User: The target is Immunity protein 10 from Pseudomonadota: MKLEFIANDVNYFFEDGIHILGFADNANEPQEYVIFERSIEFDEQDRKLGQDTYFVEVCADGSAGYGGIRLVSFLAGTLKIEFEEDAKWCGELSFIQIDIQLIKDYGRIKDWLLAIFSKTDTLVEFESGKLL

The starting binder is a nanobody, numbered sequentially along its chain: QVQLQESGGGLVQAGGSLRLSCAASGTIFGINYMGWYRQAPGKERELVAGITARKIKIYADSVKSRFTISRDNAKNTVYLQMNSLKPEDTAVYYCAAKTVFNSGNEYWGQGTQVTVSS

Here is the predicted structure of the unmutated complex.
Amino acid sequence: MKLEFIANDVNYFFEDGIHILGFADNANEPQEYVIFERSIEFDEQDRKLGQDTYFVEVCADGSAGYGGIRLVSFLAGTLKIEFEEDAKWCGELSFIQIDIQLIKDYGRIKDWLLAIFSKTDTLVEFESGKLL
Amino acid sequence: QVQLQESGGGLVQAGGSLRLSCAASGTIFGINYMGWYRQAPGKERELVAGITARKIKIYADSVKSRFTISRDNAKNTVYLQMNSLKPEDTAVYYCAAKTVFNSGNEYWGQGTQVTVSS
């Protein structure tokens, strides 16, 4: 299964040690969206539960869970998210594609994606394909 | 369009307990973070505890062993259980909520007074 939408709203905040990044089809009543959360610190309970990584929520009635993304690529104003085959929380969802061409701040979006995915098993790919 | 209402403050003896509540109402689409902050007279506002929609919890070091934050997502309500209260916990306690949608808005309650007498 594949989710595709145009993001007209991309927001990020860092509050009390937690990165939160969202992509949504609109700002006020989003129907299609993805939210990432990443803590800068993890305790022993987080490690025991496998929650010492990023968290992902896909749409209100969609899938949500920790980890499970194989590749995130942000090329030519398109964000592509590929899930691991054995990711359990995403059900039949295997792929997300988000068109963000109306949002011109590629450098900030790159930094925000790195804040979510750094020091994880997720591969991250940007324009020129050489920045990981 | 999000309104926060704190309750549960009051006067308590040192060593006592209080439970604060903060209910969010209005047009709410995924409140991603809720937190308790406090401000004593002449002091800067400081974090007490925070909790995400997935119940990831953050505490200030000064309260970590004594306070517990919890959240009921169905009611959009956050709670702060405050045990073993000390006179230095005296402050106005504010609830805050942040959404990544709604243009990343931040919402604040009006505050509730907590007074711990020795």

Where do they meet?

Advisor: Mostly on target strands, where hydrophobic F13, I18, I20 and I35 lie among acidic E15, E37 and E57, and on loops carrying D16, A27 and P30. All three binder CDRs and some framework take part. Every structure and binding outcome here is computed, not measured. Each mutant is built on and compared with the reference, the best design so far.

User: In CDR3, F101 packs against target A24, P30, Y33 and I35, while S103 grazes N11 and A27. With F101D and S103R, does the binder hold on any differently?

Advisor: Yes, it is predicted to lose hold, and no reliable pose emerges. Replacing a ring with a charge on a hydrophobic patch is a plausible cause, though S103R may contribute.

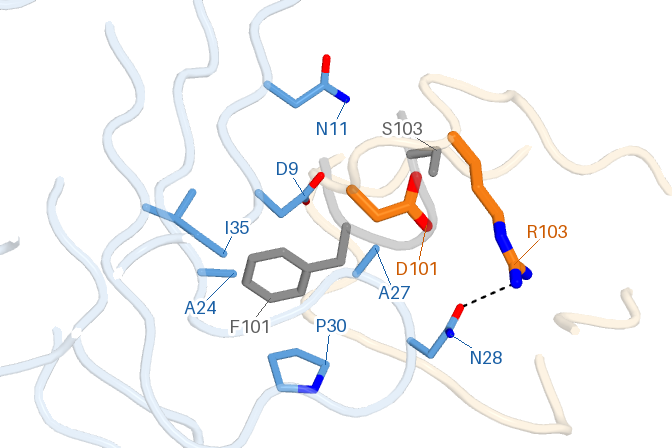
F101D and S103R near target N11, A24, P30 and I35, with old side chains gray, new ones orange and target residues blue. Dashes in these pictures mark polar contacts in a single prediction; the text follows the consensus of the predictions, so the two can differ.

User: N102 in CDR3 makes a backbone-to-backbone hydrogen bond with target A27. Does N102V weaken the interaction?

Advisor: No, the predicted interaction tightens, and this becomes the reference. Valine makes no lasting contact, but binder F101 now reaches A27 and binder T52 hydrogen-bonds to target E37. The branched side chain may favor a better loop shape.

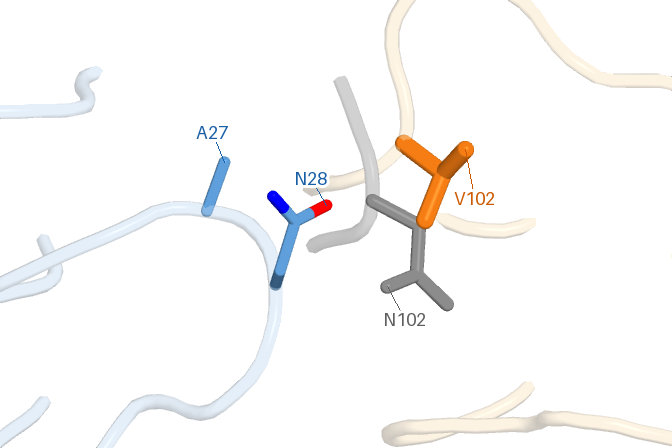
N102V beside target A27 and N28.

User: R54 in CDR2 touches target E37 and F55 and forms a salt bridge with E57. F101 now rests on target G22, F23, A24, A27 and I35. Would R54M with F101Q be a step backward?

Advisor: Yes, predicted binding worsens greatly, with no dependable pose. Losing either the charge or the ring could be responsible.

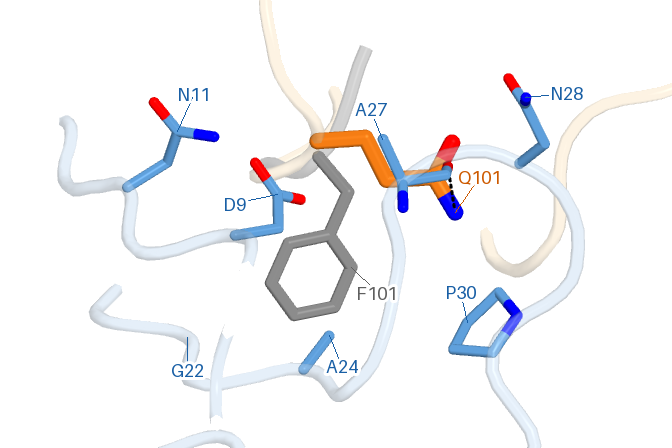
F101Q near target G22, A24, A27 and P30.

User: T52 in CDR2 packs against target I18 and E37, hydrogen-bonding to the latter, and T99 in CDR3 brushes F13. Tell me whether T52N with T99R leaves binding better or worse.

Advisor: Much worse, by prediction, and the binder cannot be placed with confidence. Asparagine lacks threonine's methyl group and a bulky arginine may disturb CDR3, but their effects cannot be separated.

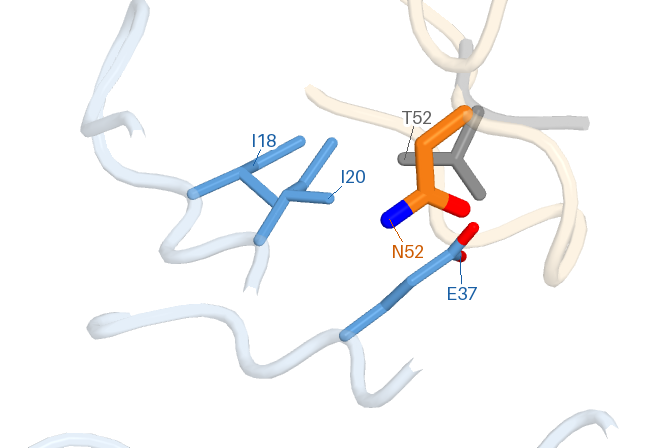
T52N near target I18, I20 and E37, with the mutant overlaid on the reference pose.

User: In CDR2, A53 just reaches target E37, and K55 has no consistent partner. Is the A53D, K55G mutant better, worse or the same?

Advisor: Better in the model, so both changes stay. The contacts don't explain it: D53 sits near the like charges of target E37 and E57, and G55 remains out of contact.

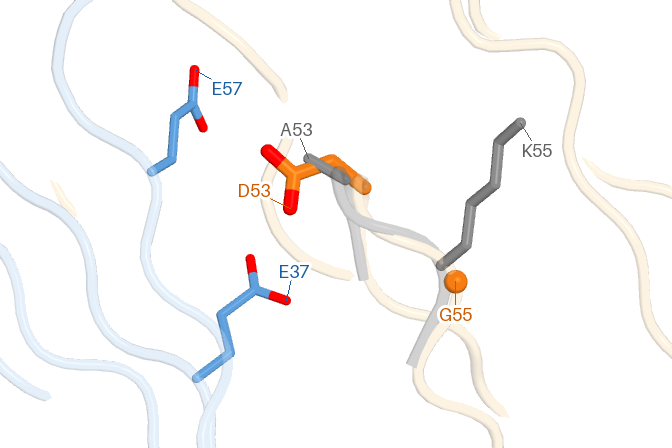
A53D and K55G with target E37 and E57.

User: R54 lies against target E37, F55 and E57, keeping its salt bridge, and nearby I56 packs against I18 and E37. With R54E and I56V, does the binder still hold on as well?

Advisor: No, it is expected to hold less well. E54 touches the same residues but puts a negative charge beside E57, and the shorter V56 only skims the target. Repulsion and looser packing could both count.

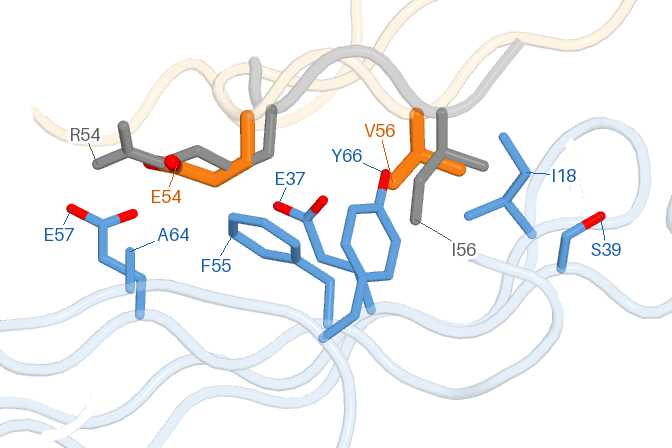
R54E and I56V near target I18, E37, F55 and E57.

User: I58 in CDR2 rests on target I18. K98 in CDR3 rests on F13 and forms a salt bridge with E15. If we swap in I58K and K98Y, does the hold differ?

Advisor: Yes, the predicted hold improves, and both are carried forward. K58 keeps I18 and adds a hydrogen bond to target S39. Y98 packs against F13 and E15 and hydrogen-bonds to E15. Binder V100 gains target G22 and I35, while R54 loses its salt bridge. The added packing and hydrogen bonds may outweigh the lost charge pairs, though neither change can claim sole credit.

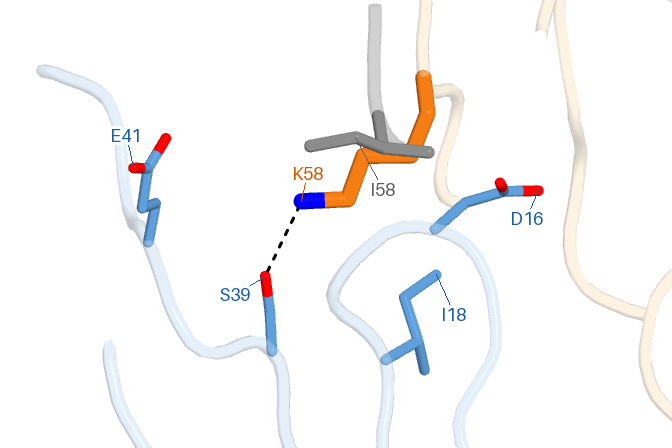
I58K near target D16, I18, S39 and E41.

User: N32 in CDR1 sits against target F13 and I20. Does N32Y weaken the interaction?

Advisor: Yes, the predicted weakening is large. Tyrosine reaches target I35 and hydrogen-bonds to E57, but leaves F13, and binder V100 loses its packing against N11, I20 and I35. The ring probably crowds out that neighbor.

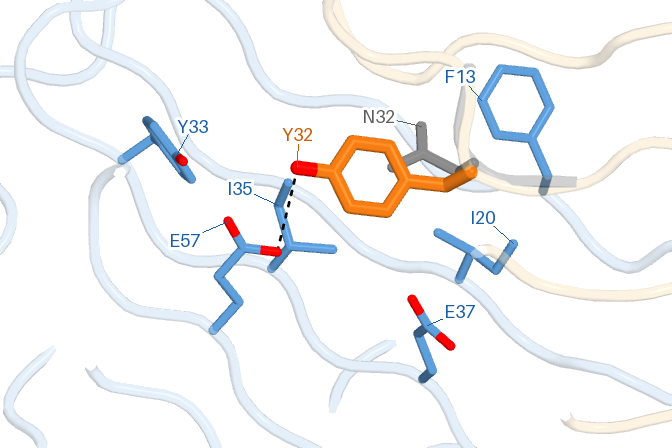
N32Y among target F13, I20, I35 and E57.

User: Neither K57 in CDR2 nor G104 in CDR3 keeps any target contact. Would K57P with G104D be a step backward?

Advisor: No, a predicted step forward, and this is the new reference. Neither new residue settles against the target, though binder V100 gains target Y12. Proline and the loss of a glycine both restrict the backbone, so steadier loops are one possibility.

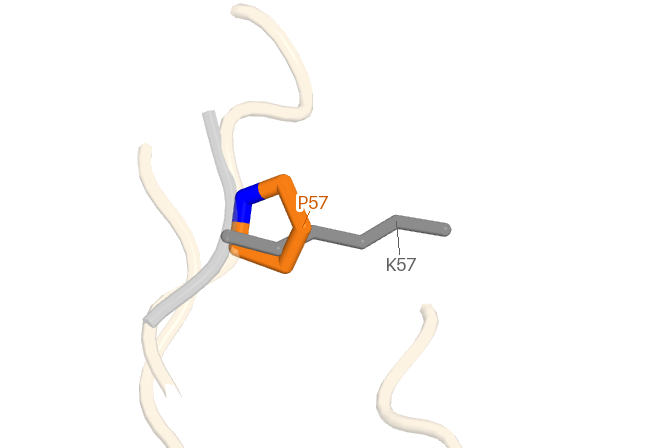
K57P, with no target residue near enough to draw.

User: V102 lightly touches target N11, A27 and N28. Tell me whether reverting it with V102N is better or worse.

Advisor: Worse, as modelled. Asparagine only grazes A27, and target Y12 loses both its packing with binder V100 and a backbone hydrogen bond from binder N105. This again suggests that valine helps by positioning CDR3.

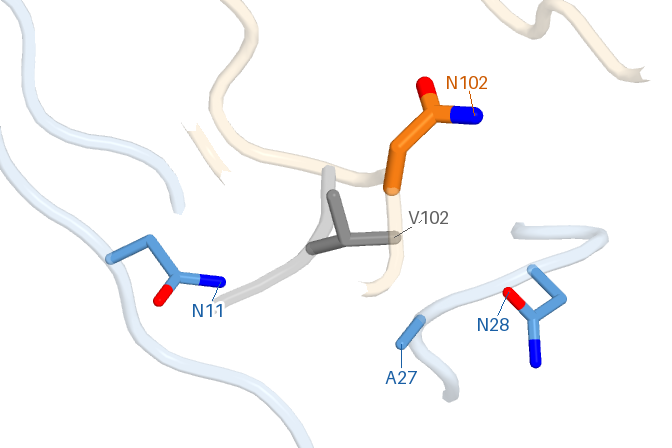
V102N near target N11, A27 and N28.

User: N32 still touches target F13 and I20. Binder Y33 packs against F13, E15, D16 and I18 and hydrogen-bonds to D16. Is the N32R, Y33I mutant better, worse or the same?

Advisor: Far worse in the prediction, even though R32 forms salt bridges with target E37 and E57. I33 keeps only E15 and I18, and binder K58 loses I18 and S39. The new charge pairs apparently cannot offset the missing tyrosine, the extra bulk at 32, or both.

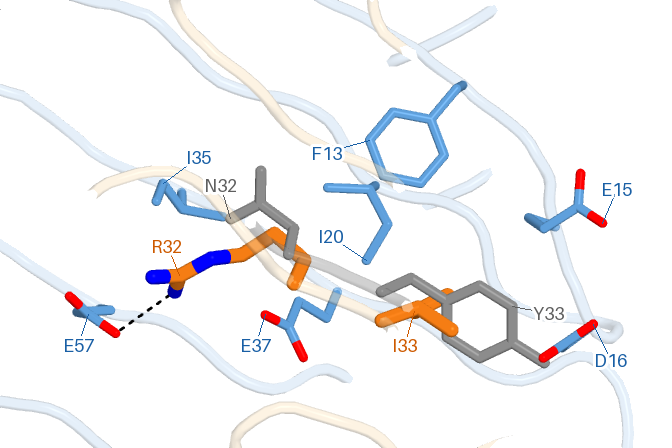
N32R and Y33I near target F13, E15, D16, E37 and E57.

User: Y98 packs against target F13 and E15, with a hydrogen bond to E15. Does the Y98R mutant still hold on as well?

Advisor: No, its computed hold is much weaker. Arginine keeps F13 and makes a salt bridge with E15, but binder V100 and N105 both lose target Y12. A ring seems to support this loop better than a flexible, charged chain.

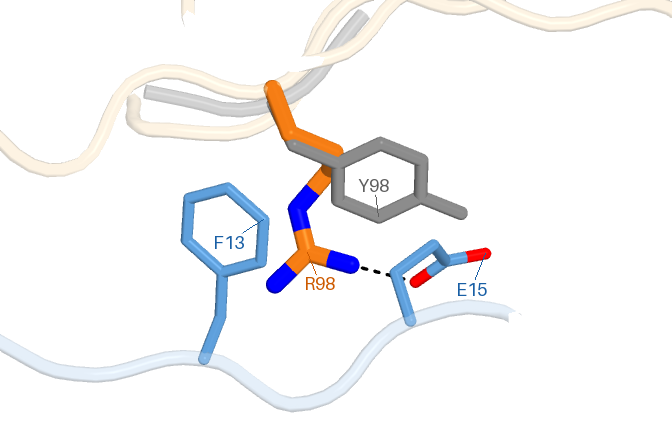
Y98R beside target F13 and E15.

User: Returning to N32, against target F13 and I20, does swapping in N32S alter the hold?

Advisor: Yes, the predicted hold drops sharply, and no trustworthy pose is found. With smaller and larger replacements both faring badly, asparagine's particular size and polar group probably suit this spot.

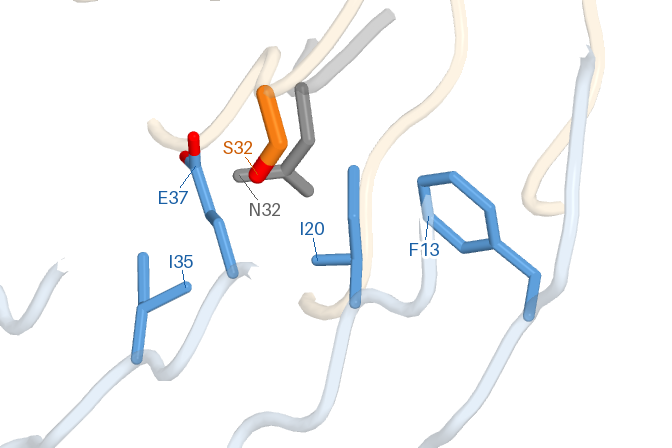
N32S near target F13, I20, I35 and E37.

User: I28 in CDR1 brushes target N28, and S103 brushes N11. Does I28T with S103G weaken the interaction?

Advisor: Yes, it is predicted to weaken. G103 makes a backbone hydrogen bond to target N28, but T28 has no lasting contact and binder V100 loses Y12. Glycine may loosen CDR3, though I28T could share the blame.

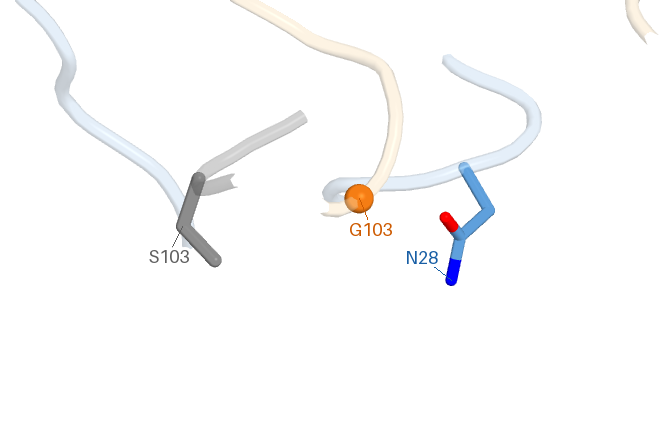
S103G near target N28, with the reference binder overlaid on the new pose.

User: With Y98 on target F13 and E15, and S103 just touching N11, would Y98L plus S103Y be a step backward?

Advisor: Yes, modelled binding worsens greatly. Leucine touches both residues without the hydrogen bond, Y103 finds no stable partner, and binder V100 again loses target Y12. Leucine may be a poor substitute for a flat ring, or tyrosine may be awkward at 103.

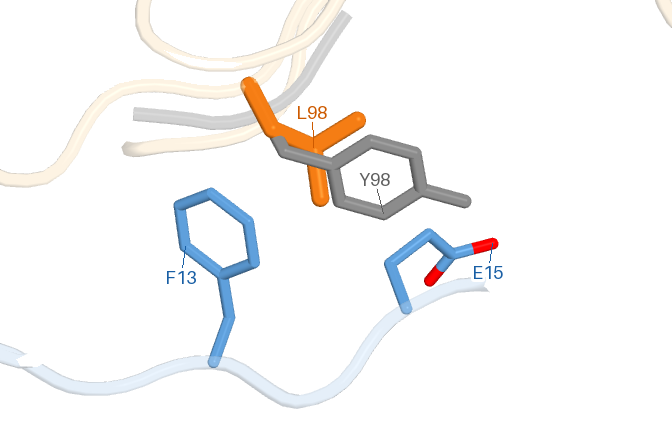
Y98L beside target F13 and E15.

User: Y98 hydrogen-bonds to target E15, and E106 in CDR3 sits near that same acid. Tell me whether Y98F with E106D leaves binding better or worse.

Advisor: Neither; predicted binding is about equal, so the reference stays. F98 keeps the packing on F13 and E15 without the hydrogen bond, D106 is clear of E15, and binder N105 trades its bond to Y12 for contact with F13. The ring appears to matter more than the hydroxyl, although reduced repulsion could mask a loss.

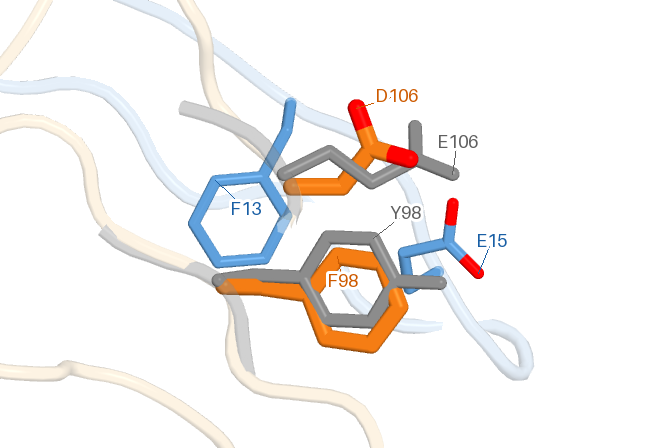
Y98F and E106D with target F13 and E15.

User: Which design is best overall?

Advisor: The one carrying A53D, K55G, K57P, I58K, K98Y, N102V and G104D. It is predicted to bind far better than the start, with a confidently modelled interface: QVQLQESGGGLVQAGGSLRLSCAASGTIFGINYMGWYRQAPGKERELVAGITDRGIPKYADSVKSRFTISRDNAKNTVYLQMNSLKPEDTAVYYCAAYTVFVSDNEYWGQGTQVTVSS

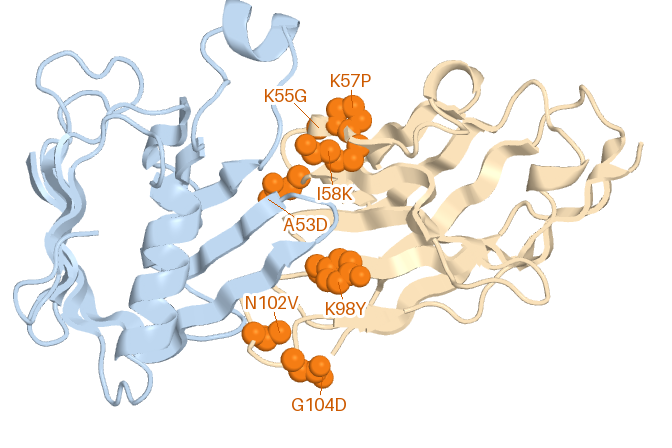
The whole final complex, with the target pale blue, the binder pale orange and side chains that differ from the start as orange spheres.

User: What does this target want from a binder?

Advisor: The predictions favor close packing on its hydrophobic strands. Binder V100 is central, contacting target N11, Y12, F13, I20, L21, G22 and I35, with a backbone hydrogen bond to N11. They favor asparagine at binder 32, an aromatic ring at 98 against target F13 and E15, and valine at 102, apparently for loop shape.

Support for other positions comes from contacts and paired changes. Binder F101 covers target P30, Y33 and I35, binder Y33 and framework Y37 hydrogen-bond to target D16, and binder K58 spans target I18 and S39. Keeping T52 and R54 in CDR2 also looks prudent.

The predictions argue against resizing 32, putting polar residues at 101, or pulling V100 off the strands. They also discourage designing by charge alone: arginines at 32 and 98 form salt bridges in mutants with much weaker predicted binding, while the best design tolerates D53 and E106 beside target acids.